Biochemist: The target is a putative phage protein from Lactobacillaceae, predicted to be involved in DNA packaging.

Target sequence: MAVSLEDLKSSLRVDSEADDKLLSGYILAALQYIKNAIGTEDDAFYADASVTTLVDVATIALASGYYTFRTSLSLVQAFPVDLATNSIIAQLRGNYANYLAEKGAYDGDKST

Starting minibinder: SSEEIAEKYLELIKALENKDGVIEKAEEIFDELIEVSKNESIKNIFEMLKEGTKEQLEKMLENGYPEEQIKQYLTVILAIINFLLNQ

Co-folded model of the target and the binder:
Amino acid sequence: MAVSLEDLKSSLRVDSEADDKLLSGYILAALQYIKNAIGTEDDAFYADASVTTLVDVATIALASGYYTFRTSLSLVQAFPVDLATNSIIAQLRGNYANYLAEKGAYDGDKST
Amino acid sequence: SSEEIAEKYLELIKALENKDGVIEKAEEIFDELIEVSKNESIKNIFEMLKEGTKEQLEKMLENGYPEEQIKQYLTVILAIINFLLNQ
């Protein structure tokens, strides 16, 4: 299940509706970045609950960072929101590569 | 859970204003979250966040970042914690 606007607002403790369009845009931008960094050759990978949980955490981290630093980009790229996001993406890239390799092995095996 | 996050934020801000103990306070918060988590995946995510947060706070304090920017960073960390607590 993808991160909702209400999820992000609750996570940030934002009660106003003034930034709803901005926050929704940040969620979409974050999700697009994450999926592009991992891979989109087979979207069935993203249906697994363990993958969804990690993607949701990375989405919250990026979108929250986009929102919090929207007027001031003074942090070096190594702030821990980036580290946690990068670690999650790196883990999922490895899992995705293994997922594709296992899928190819099954497809090849079944041809016998 | 909203009330718990507000309390944790105030504790971190208080520790930050003292310029001492903010890293230890963050570690205490994550250790508590890890202890009470029943989901191994969420527990592992809290462990990753704990180490990343400690490292970043060390860097920000050593480099003399403005207190306001450290507060902004802590806001993001607490948003992630709040999200995980609602899972």
């Amino acid at each position: 299940m993808a991160v909702s606007l209400e999820d992000l607002k609750s996570s940030l403790r934002v009660d106003s509706e003034a930034d709803d369009k901005l926050l929704s845009g940040y969620i979409l931008a974050a999700l697009q970045y994450i999926k592009n960094a991992i891979g989109t050759e087979d979207d069935a990978f993203y249906a697994d609950a363990s993958v969804t949980t990690l993607v949701d955490v990375a989405t919250i981290a990026l979108a929250s960072g986009y929102y919090t630093f929207r007027t001031s980009l003074s942090l070096v790229q190594a702030f821990p929101v980036d580290l946690a996001t990068n670690s999650i993406i790196a883990q999922l890239r490895g899992n995705y590569a293994n997922y594709l390799a296992e899928k190819g092995a099954y497809d090849g095996d079944k041809s016998t | 859970s909203s009330e718990e996050i507000a309390e944790k934020y105030l504790e971190l801000i208080k520790a930050l204003e003292n310029k001492d103990g903010v890293i230890e306070k963050a570690e205490e918060i994550f250790d508590e979250l890890i202890e009470v988590s029943k989901n191994e995946s969420i527990k592992n995510i809290f462990e990753m966040l704990k180490e990343g947060t400690k490292e970043q706070l060390e860097k920000m304090l050593e480099n003399g970042y403005p207190e306001e920017q450290i507060k902004q960073y802590l806001t993001v960390i607490l948003a992630i914690i709040n999200f995980l607590l609602n899972q």

Structural biologist: All structures and binding changes here come from computer prediction, not lab measurement.

Biochemist: What does changing the binder's phenylalanine 83 to leucine do?

Structural biologist: The mutant ranks worse. Phe83, on the binder's fourth helix, lies against the target's Asp7, Asp56 and Ile60. With leucine, no reliable bound structure emerges, suggesting that a smaller side chain cannot cover the same surface. The starting design remains the current lead.

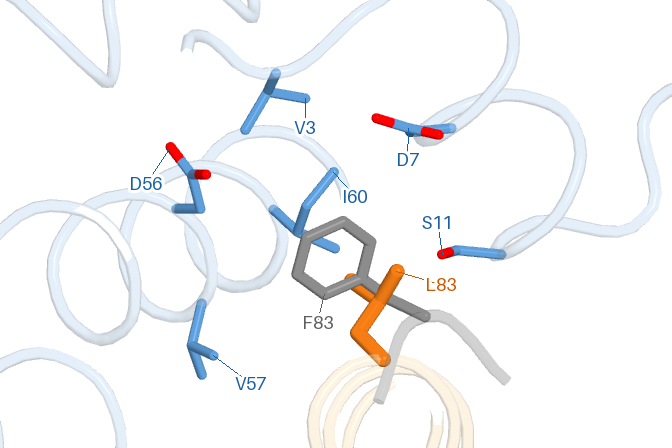
Phenylalanine 83 to leucine near the target's Asp7, Asp56 and Ile60, with the old side chain gray, the new one orange and target residues blue. In every panel, a dashed line is a polar contact in that particular model; the text goes by what most predictions agree on, which may be fewer bonds.

Biochemist: What about glutamine 56 to histidine with glutamine 69 to phenylalanine?

Structural biologist: The pair is predicted to be neutral and is not kept. Gln56, on helix three, hydrogen-bonds to the backbone of the target's Phe79 and touches Pro80; histidine rests on the target's Leu83 instead. The new ring at 69 meets the target's Phe69, while the binder's Tyr73 loses Pro80. Gains and losses may cancel.

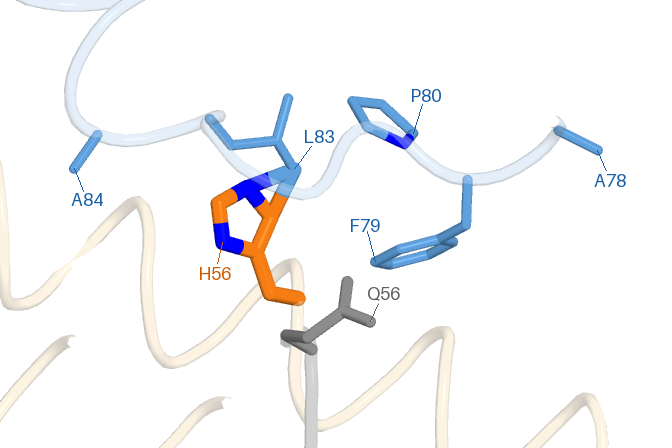
Glutamine 56 to histidine, beside the target's Phe79, Pro80 and Leu83.

Biochemist: And glutamine 56 to aspartate, plus valine 76 to isoleucine?

Structural biologist: Computed binding goes down, and the binder's placement becomes uncertain. In the current lead, Val76 on helix four nestles against the target's Ser64, Gly65, Thr68 and Val81. Isoleucine could crowd that spot, or the shorter aspartate could miss glutamine's backbone hydrogen bond.

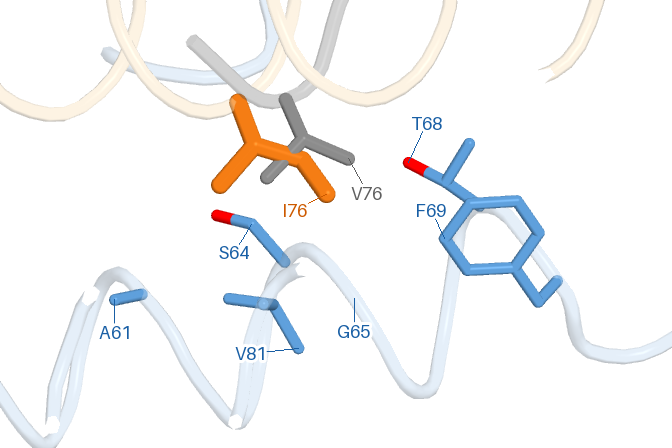
Valine 76 to isoleucine, among the target's Ser64, Gly65, Thr68 and Val81.

Biochemist: How does leucine 84 to lysine fare?

Structural biologist: It is expected to hurt. The binder's Leu84 makes a hydrophobic contact with the target's Val57, and the mutant has no dependable binding mode. A charge is probably unwelcome against that nonpolar side chain.

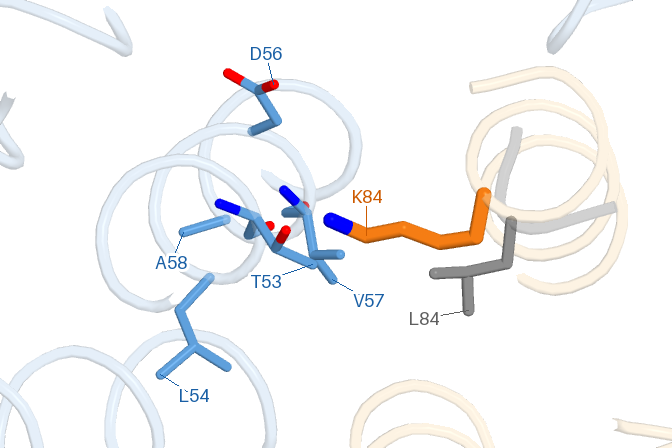
Leucine 84 to lysine near the target's Val57, with the mutant laid onto the earlier design's pose.

Biochemist: Suppose we change tyrosine 65 to phenylalanine and phenylalanine 83 to threonine?

Structural biologist: That is expected to be a weaker binder, and it cannot be placed with confidence. Tyr65 sits in a binder loop without consistent target contact. Losing the ring at 83 is the likelier cause, given the leucine result, though both changes could contribute.

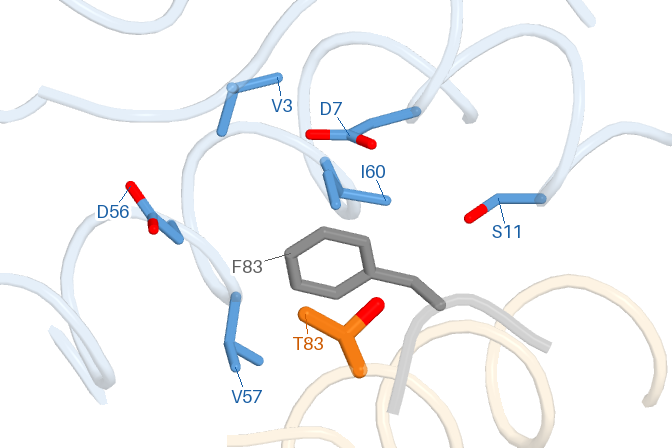
Phenylalanine 83 to threonine, near the target's Asp7, Asp56 and Ile60.

Biochemist: What happens with glutamine 69 to glutamate, valine 76 to arginine and asparagine 86 to aspartate?

Structural biologist: Together they are predicted to be deleterious, leaving no trustworthy complex. The binder's Gln69 and Asn86 only graze the target, whereas Val76 sits close against a target helix. A long, charged arginine seems hard to fit there, but it is not tested alone.

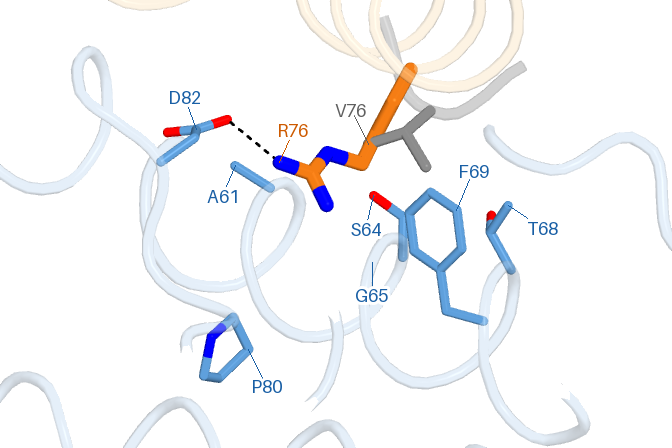
Valine 76 to arginine, beside the target's Ser64, Gly65, Thr68 and Phe69.

Biochemist: How about leucine 10 to serine with glutamine 72 to lysine?

Structural biologist: This mutant ranks better and becomes the current lead. Position 10, on helix one, has no lasting target contact either way. Lys72, on helix four, keeps glutamine's packing against the target's Thr68 and Phe69 and adds a hydrogen bond to the target's Ser72, although the binder's Gln56 loses its backbone bond. Lysine's long stem and polar tip plausibly suit this site, but Ser10 may share the credit.

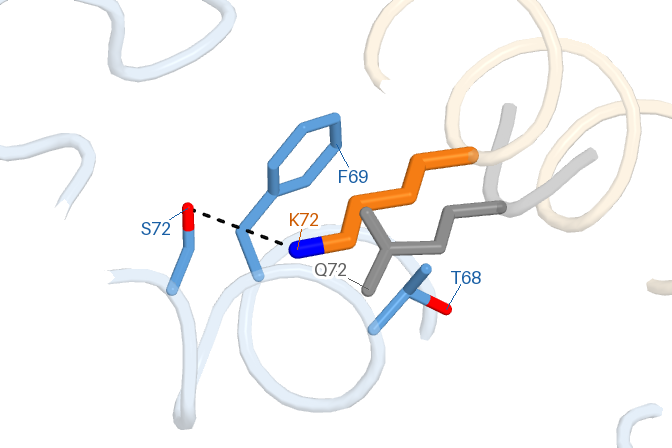
Glutamine 72 to lysine, with the target's Thr68, Phe69 and Ser72.

Biochemist: On that background, what do glutamine 69 to glutamate and leucine 78 to serine do?

Structural biologist: Computed binding goes up, so both join the current lead. Glu69 turns a glancing contact into a hydrogen bond with Gln77 in a target loop, perhaps because carboxylates are good acceptors. Position 78 stays marginal, brushing the target's Arg13 instead of Ser11. Evidently Glu69 can be accommodated, despite appearing in an earlier losing mutant.

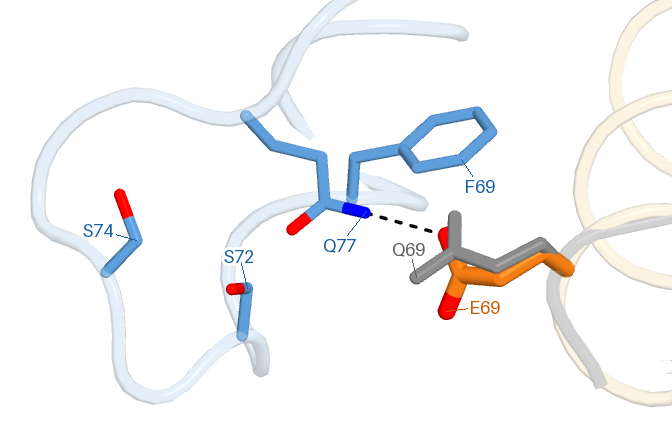
Glutamine 69 to glutamate, near the target's Phe69, Ser72 and Gln77.

Biochemist: And isoleucine 5 to leucine, glutamine 56 to leucine and asparagine 82 to aspartate?

Structural biologist: The combination ranks worse. Position 5 stays off the interface, and Leu56 trades the target's Pro80 for Leu83. Asp82, on helix four, forms a salt bridge with the target's Arg13 but gives up asparagine's packing and backbone hydrogen bond at Ser11. The binder's Tyr65 gains the target's Phe79, and Tyr73 shifts from Pro80 to Phe69. The new contacts apparently fail to repay the losses.

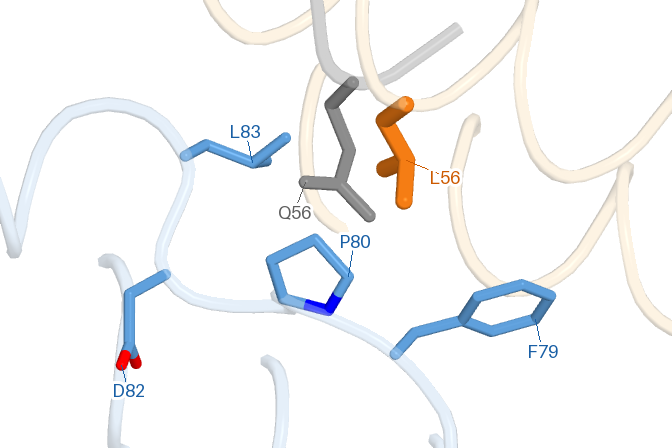
Glutamine 56 to leucine, beside the target's Pro80 and Leu83.

Biochemist: What about glutamate 55 to phenylalanine with isoleucine 80 to tryptophan?

Structural biologist: They are expected to hurt badly, and no convincing complex is predicted. In the current lead, Glu55 hardly reaches the target's Leu83, while Ile80 rests on the target's Ala61. Tryptophan may be too bulky to fit between the helices, though the phenylalanine could matter too.

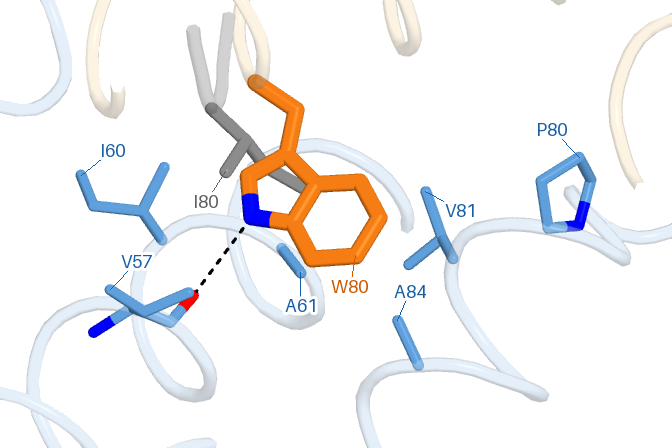
Isoleucine 80 to tryptophan, near the target's Val57, Ile60 and Ala61.

Biochemist: Then glutamine 56 to aspartate with lysine 72 to isoleucine?

Structural biologist: Computed binding falls sharply. Asp56 moves from the target's Pro80 to Leu83, Ile72 still touches Thr68 and Phe69, and the binder's Ile45 gains the target's Thr53. These contacts don't explain so large a drop, though the charge does shift toward negative against an acidic target.

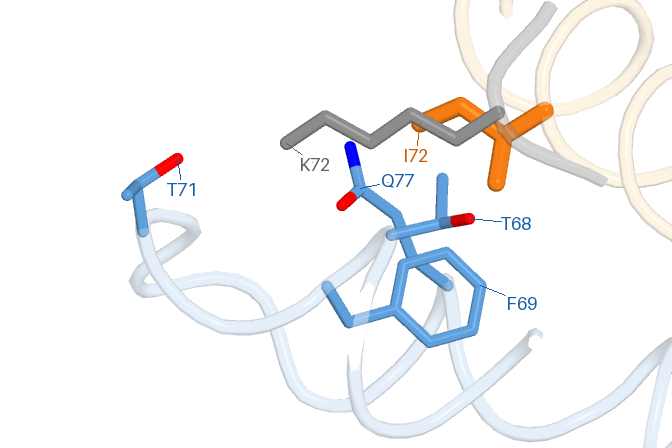
Lysine 72 to isoleucine, beside the target's Thr68 and Phe69.

Biochemist: How do isoleucine 42 to leucine, lysine 72 to leucine and tyrosine 73 to arginine turn out?

Structural biologist: The mutant ranks far worse, with no well-defined docking. Ile42 only skims the target's Thr53, but Lys72 lies on Thr68 and Phe69, and Tyr73 on Pro80. Losing the lysine and the neighboring ring together may undermine this end of helix four.

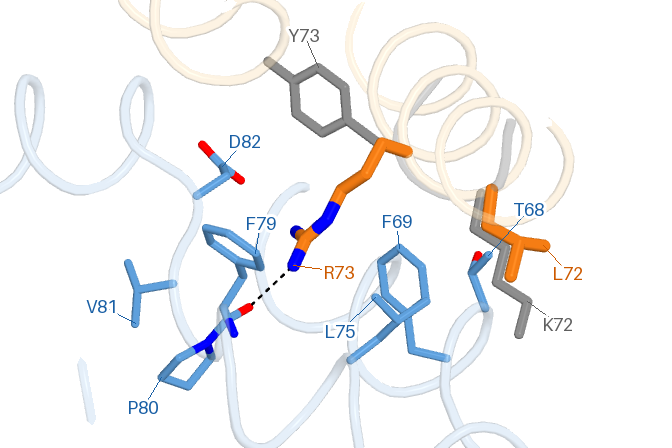
Tyrosine 73 to arginine and lysine 72 to leucine, near the target's Thr68, Phe69 and Pro80.

Biochemist: And lysine 72 to alanine with alanine 79 to threonine?

Structural biologist: That is expected to be a much weaker binder. Ala72 keeps the target's Phe69 but loses Thr68. The binder's Thr79 retains alanine's contacts with the target's Ser11 and Leu12 and reaches Ser64, which Val76 then loses. Extra bulk at 79 might displace the helix, or the shortened 72 might be responsible.

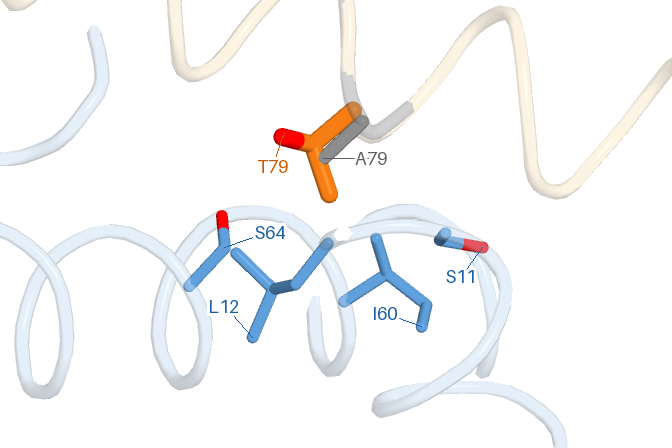
Alanine 79 to threonine, among the target's Ser11, Leu12 and Ser64.

Biochemist: What does isoleucine 80 to alanine do alone?

Structural biologist: It is predicted to be beneficial, and enters the current lead. Ala80 gives up the target's Ala61 and only brushes Val57 and Ile60. Elsewhere, the binder's Met48 gains the target's Gln91, Ile45 swaps Val57 for Thr53, Gln56 gains Asp82, and both Gln56 and Tyr73 leave Pro80. Removing bulk seems to let the binder settle differently, consistent with the tryptophan mutant's poor showing.

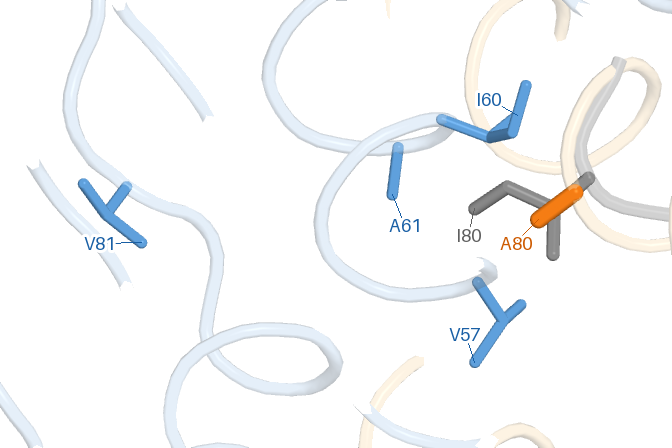
Isoleucine 80 to alanine, near the target's Val57, Ile60 and Ala61.

Biochemist: What about alanine 15 to serine, isoleucine 23 to valine and glutamate 47 to lysine?

Structural biologist: The trio is expected to help, and is carried forward. These positions, on helices one, two and three respectively, make no persistent target contact before or after. The binder's Val76 gains the target's Gly65 and Phe69, while Ile45 loses Thr53. Any effect is presumably indirect, through helix packing or overall charge.

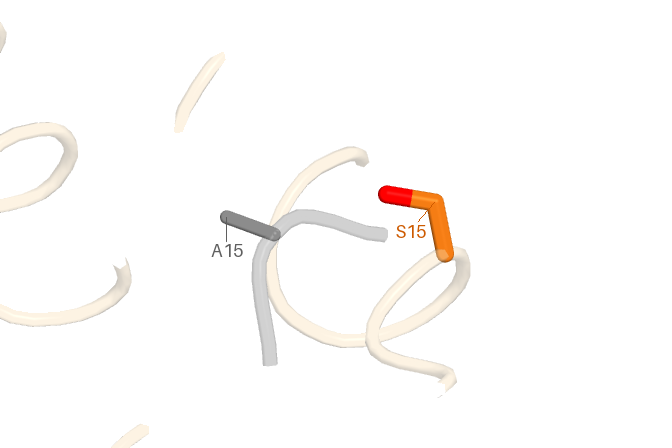
Alanine 15 to serine, with the old binder laid onto the new pose and no target residue close enough to draw.

Biochemist: And isoleucine 45 to leucine, lysine 72 to phenylalanine and asparagine 82 to glutamine?

Structural biologist: They are predicted to be strongly deleterious, with no reliable bound arrangement. Each alters an existing contact: Ile45 with the target's Leu54, Lys72 with Thr68 and Phe69, and Asn82 with Ser11, including its backbone hydrogen bond. Shape or reach could be mismatched at any of them.

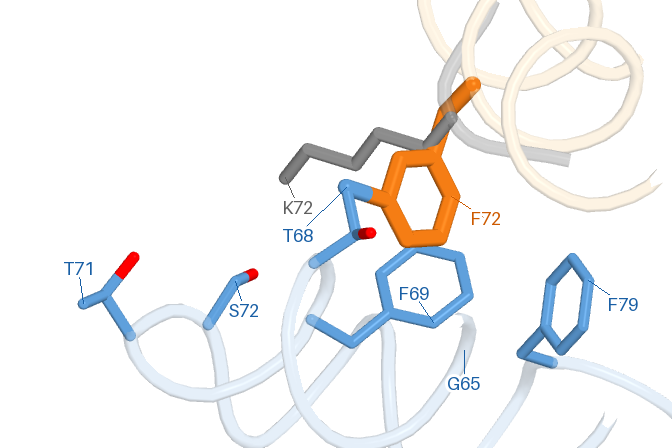
Lysine 72 to phenylalanine, beside the target's Thr68 and Phe69.

Biochemist: Which design comes out best overall?

Structural biologist: The current lead, carrying Ser10, Ser15, Val23, Lys47, Glu69, Lys72, Ser78 and Ala80. It ranks far better than the start, and its interface is confidently predicted.

Final sequence: SSEEIAEKYSELIKSLENKDGVVEKAEEIFDELIEVSKNESIKNIFKMLKEGTKEQLEKMLENGYPEEEIKKYLTVISAAINFLLNQ

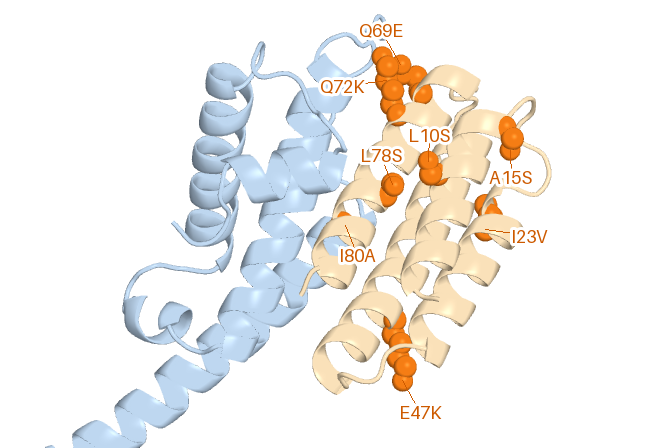
The final complex, with the target pale blue, the binder pale orange and side chains that differ from the start as orange spheres.

Biochemist: So what does this target want from a binder?

Structural biologist: The predictions favor an interface carried mainly by helix four. The clearest preferences, from single changes, are an aromatic Phe83 over the target's Asp7, Asp56, Val57 and Ile60, a nonpolar Leu84 on Val57, and a small alanine at 80.

Evidence from combined changes is softer. It favors compact Val76 against the target's Ala61, Ser64, Gly65 and Phe69, small Ala79 against Ser11 and Leu12, and Asn82 bonding to Ser11's backbone. A long, polar-tipped Lys72 covers the target's Thr68 and Phe69, aromatic Tyr73 meets Phe69 and bonds to Asp82, and Glu69 now bonds to the target's Ser72. From helix three, nonpolar Ile45 and Met48 cover the target's Leu54 and Ile88, while Gln56 bonds to Leu83's backbone.

The predictions argue against shrinking 83 or putting lysine at 84 and, less certainly, against added bulk at 76, 79 or 80, aspartate at 56 or 82, and nonpolar replacements for Lys72.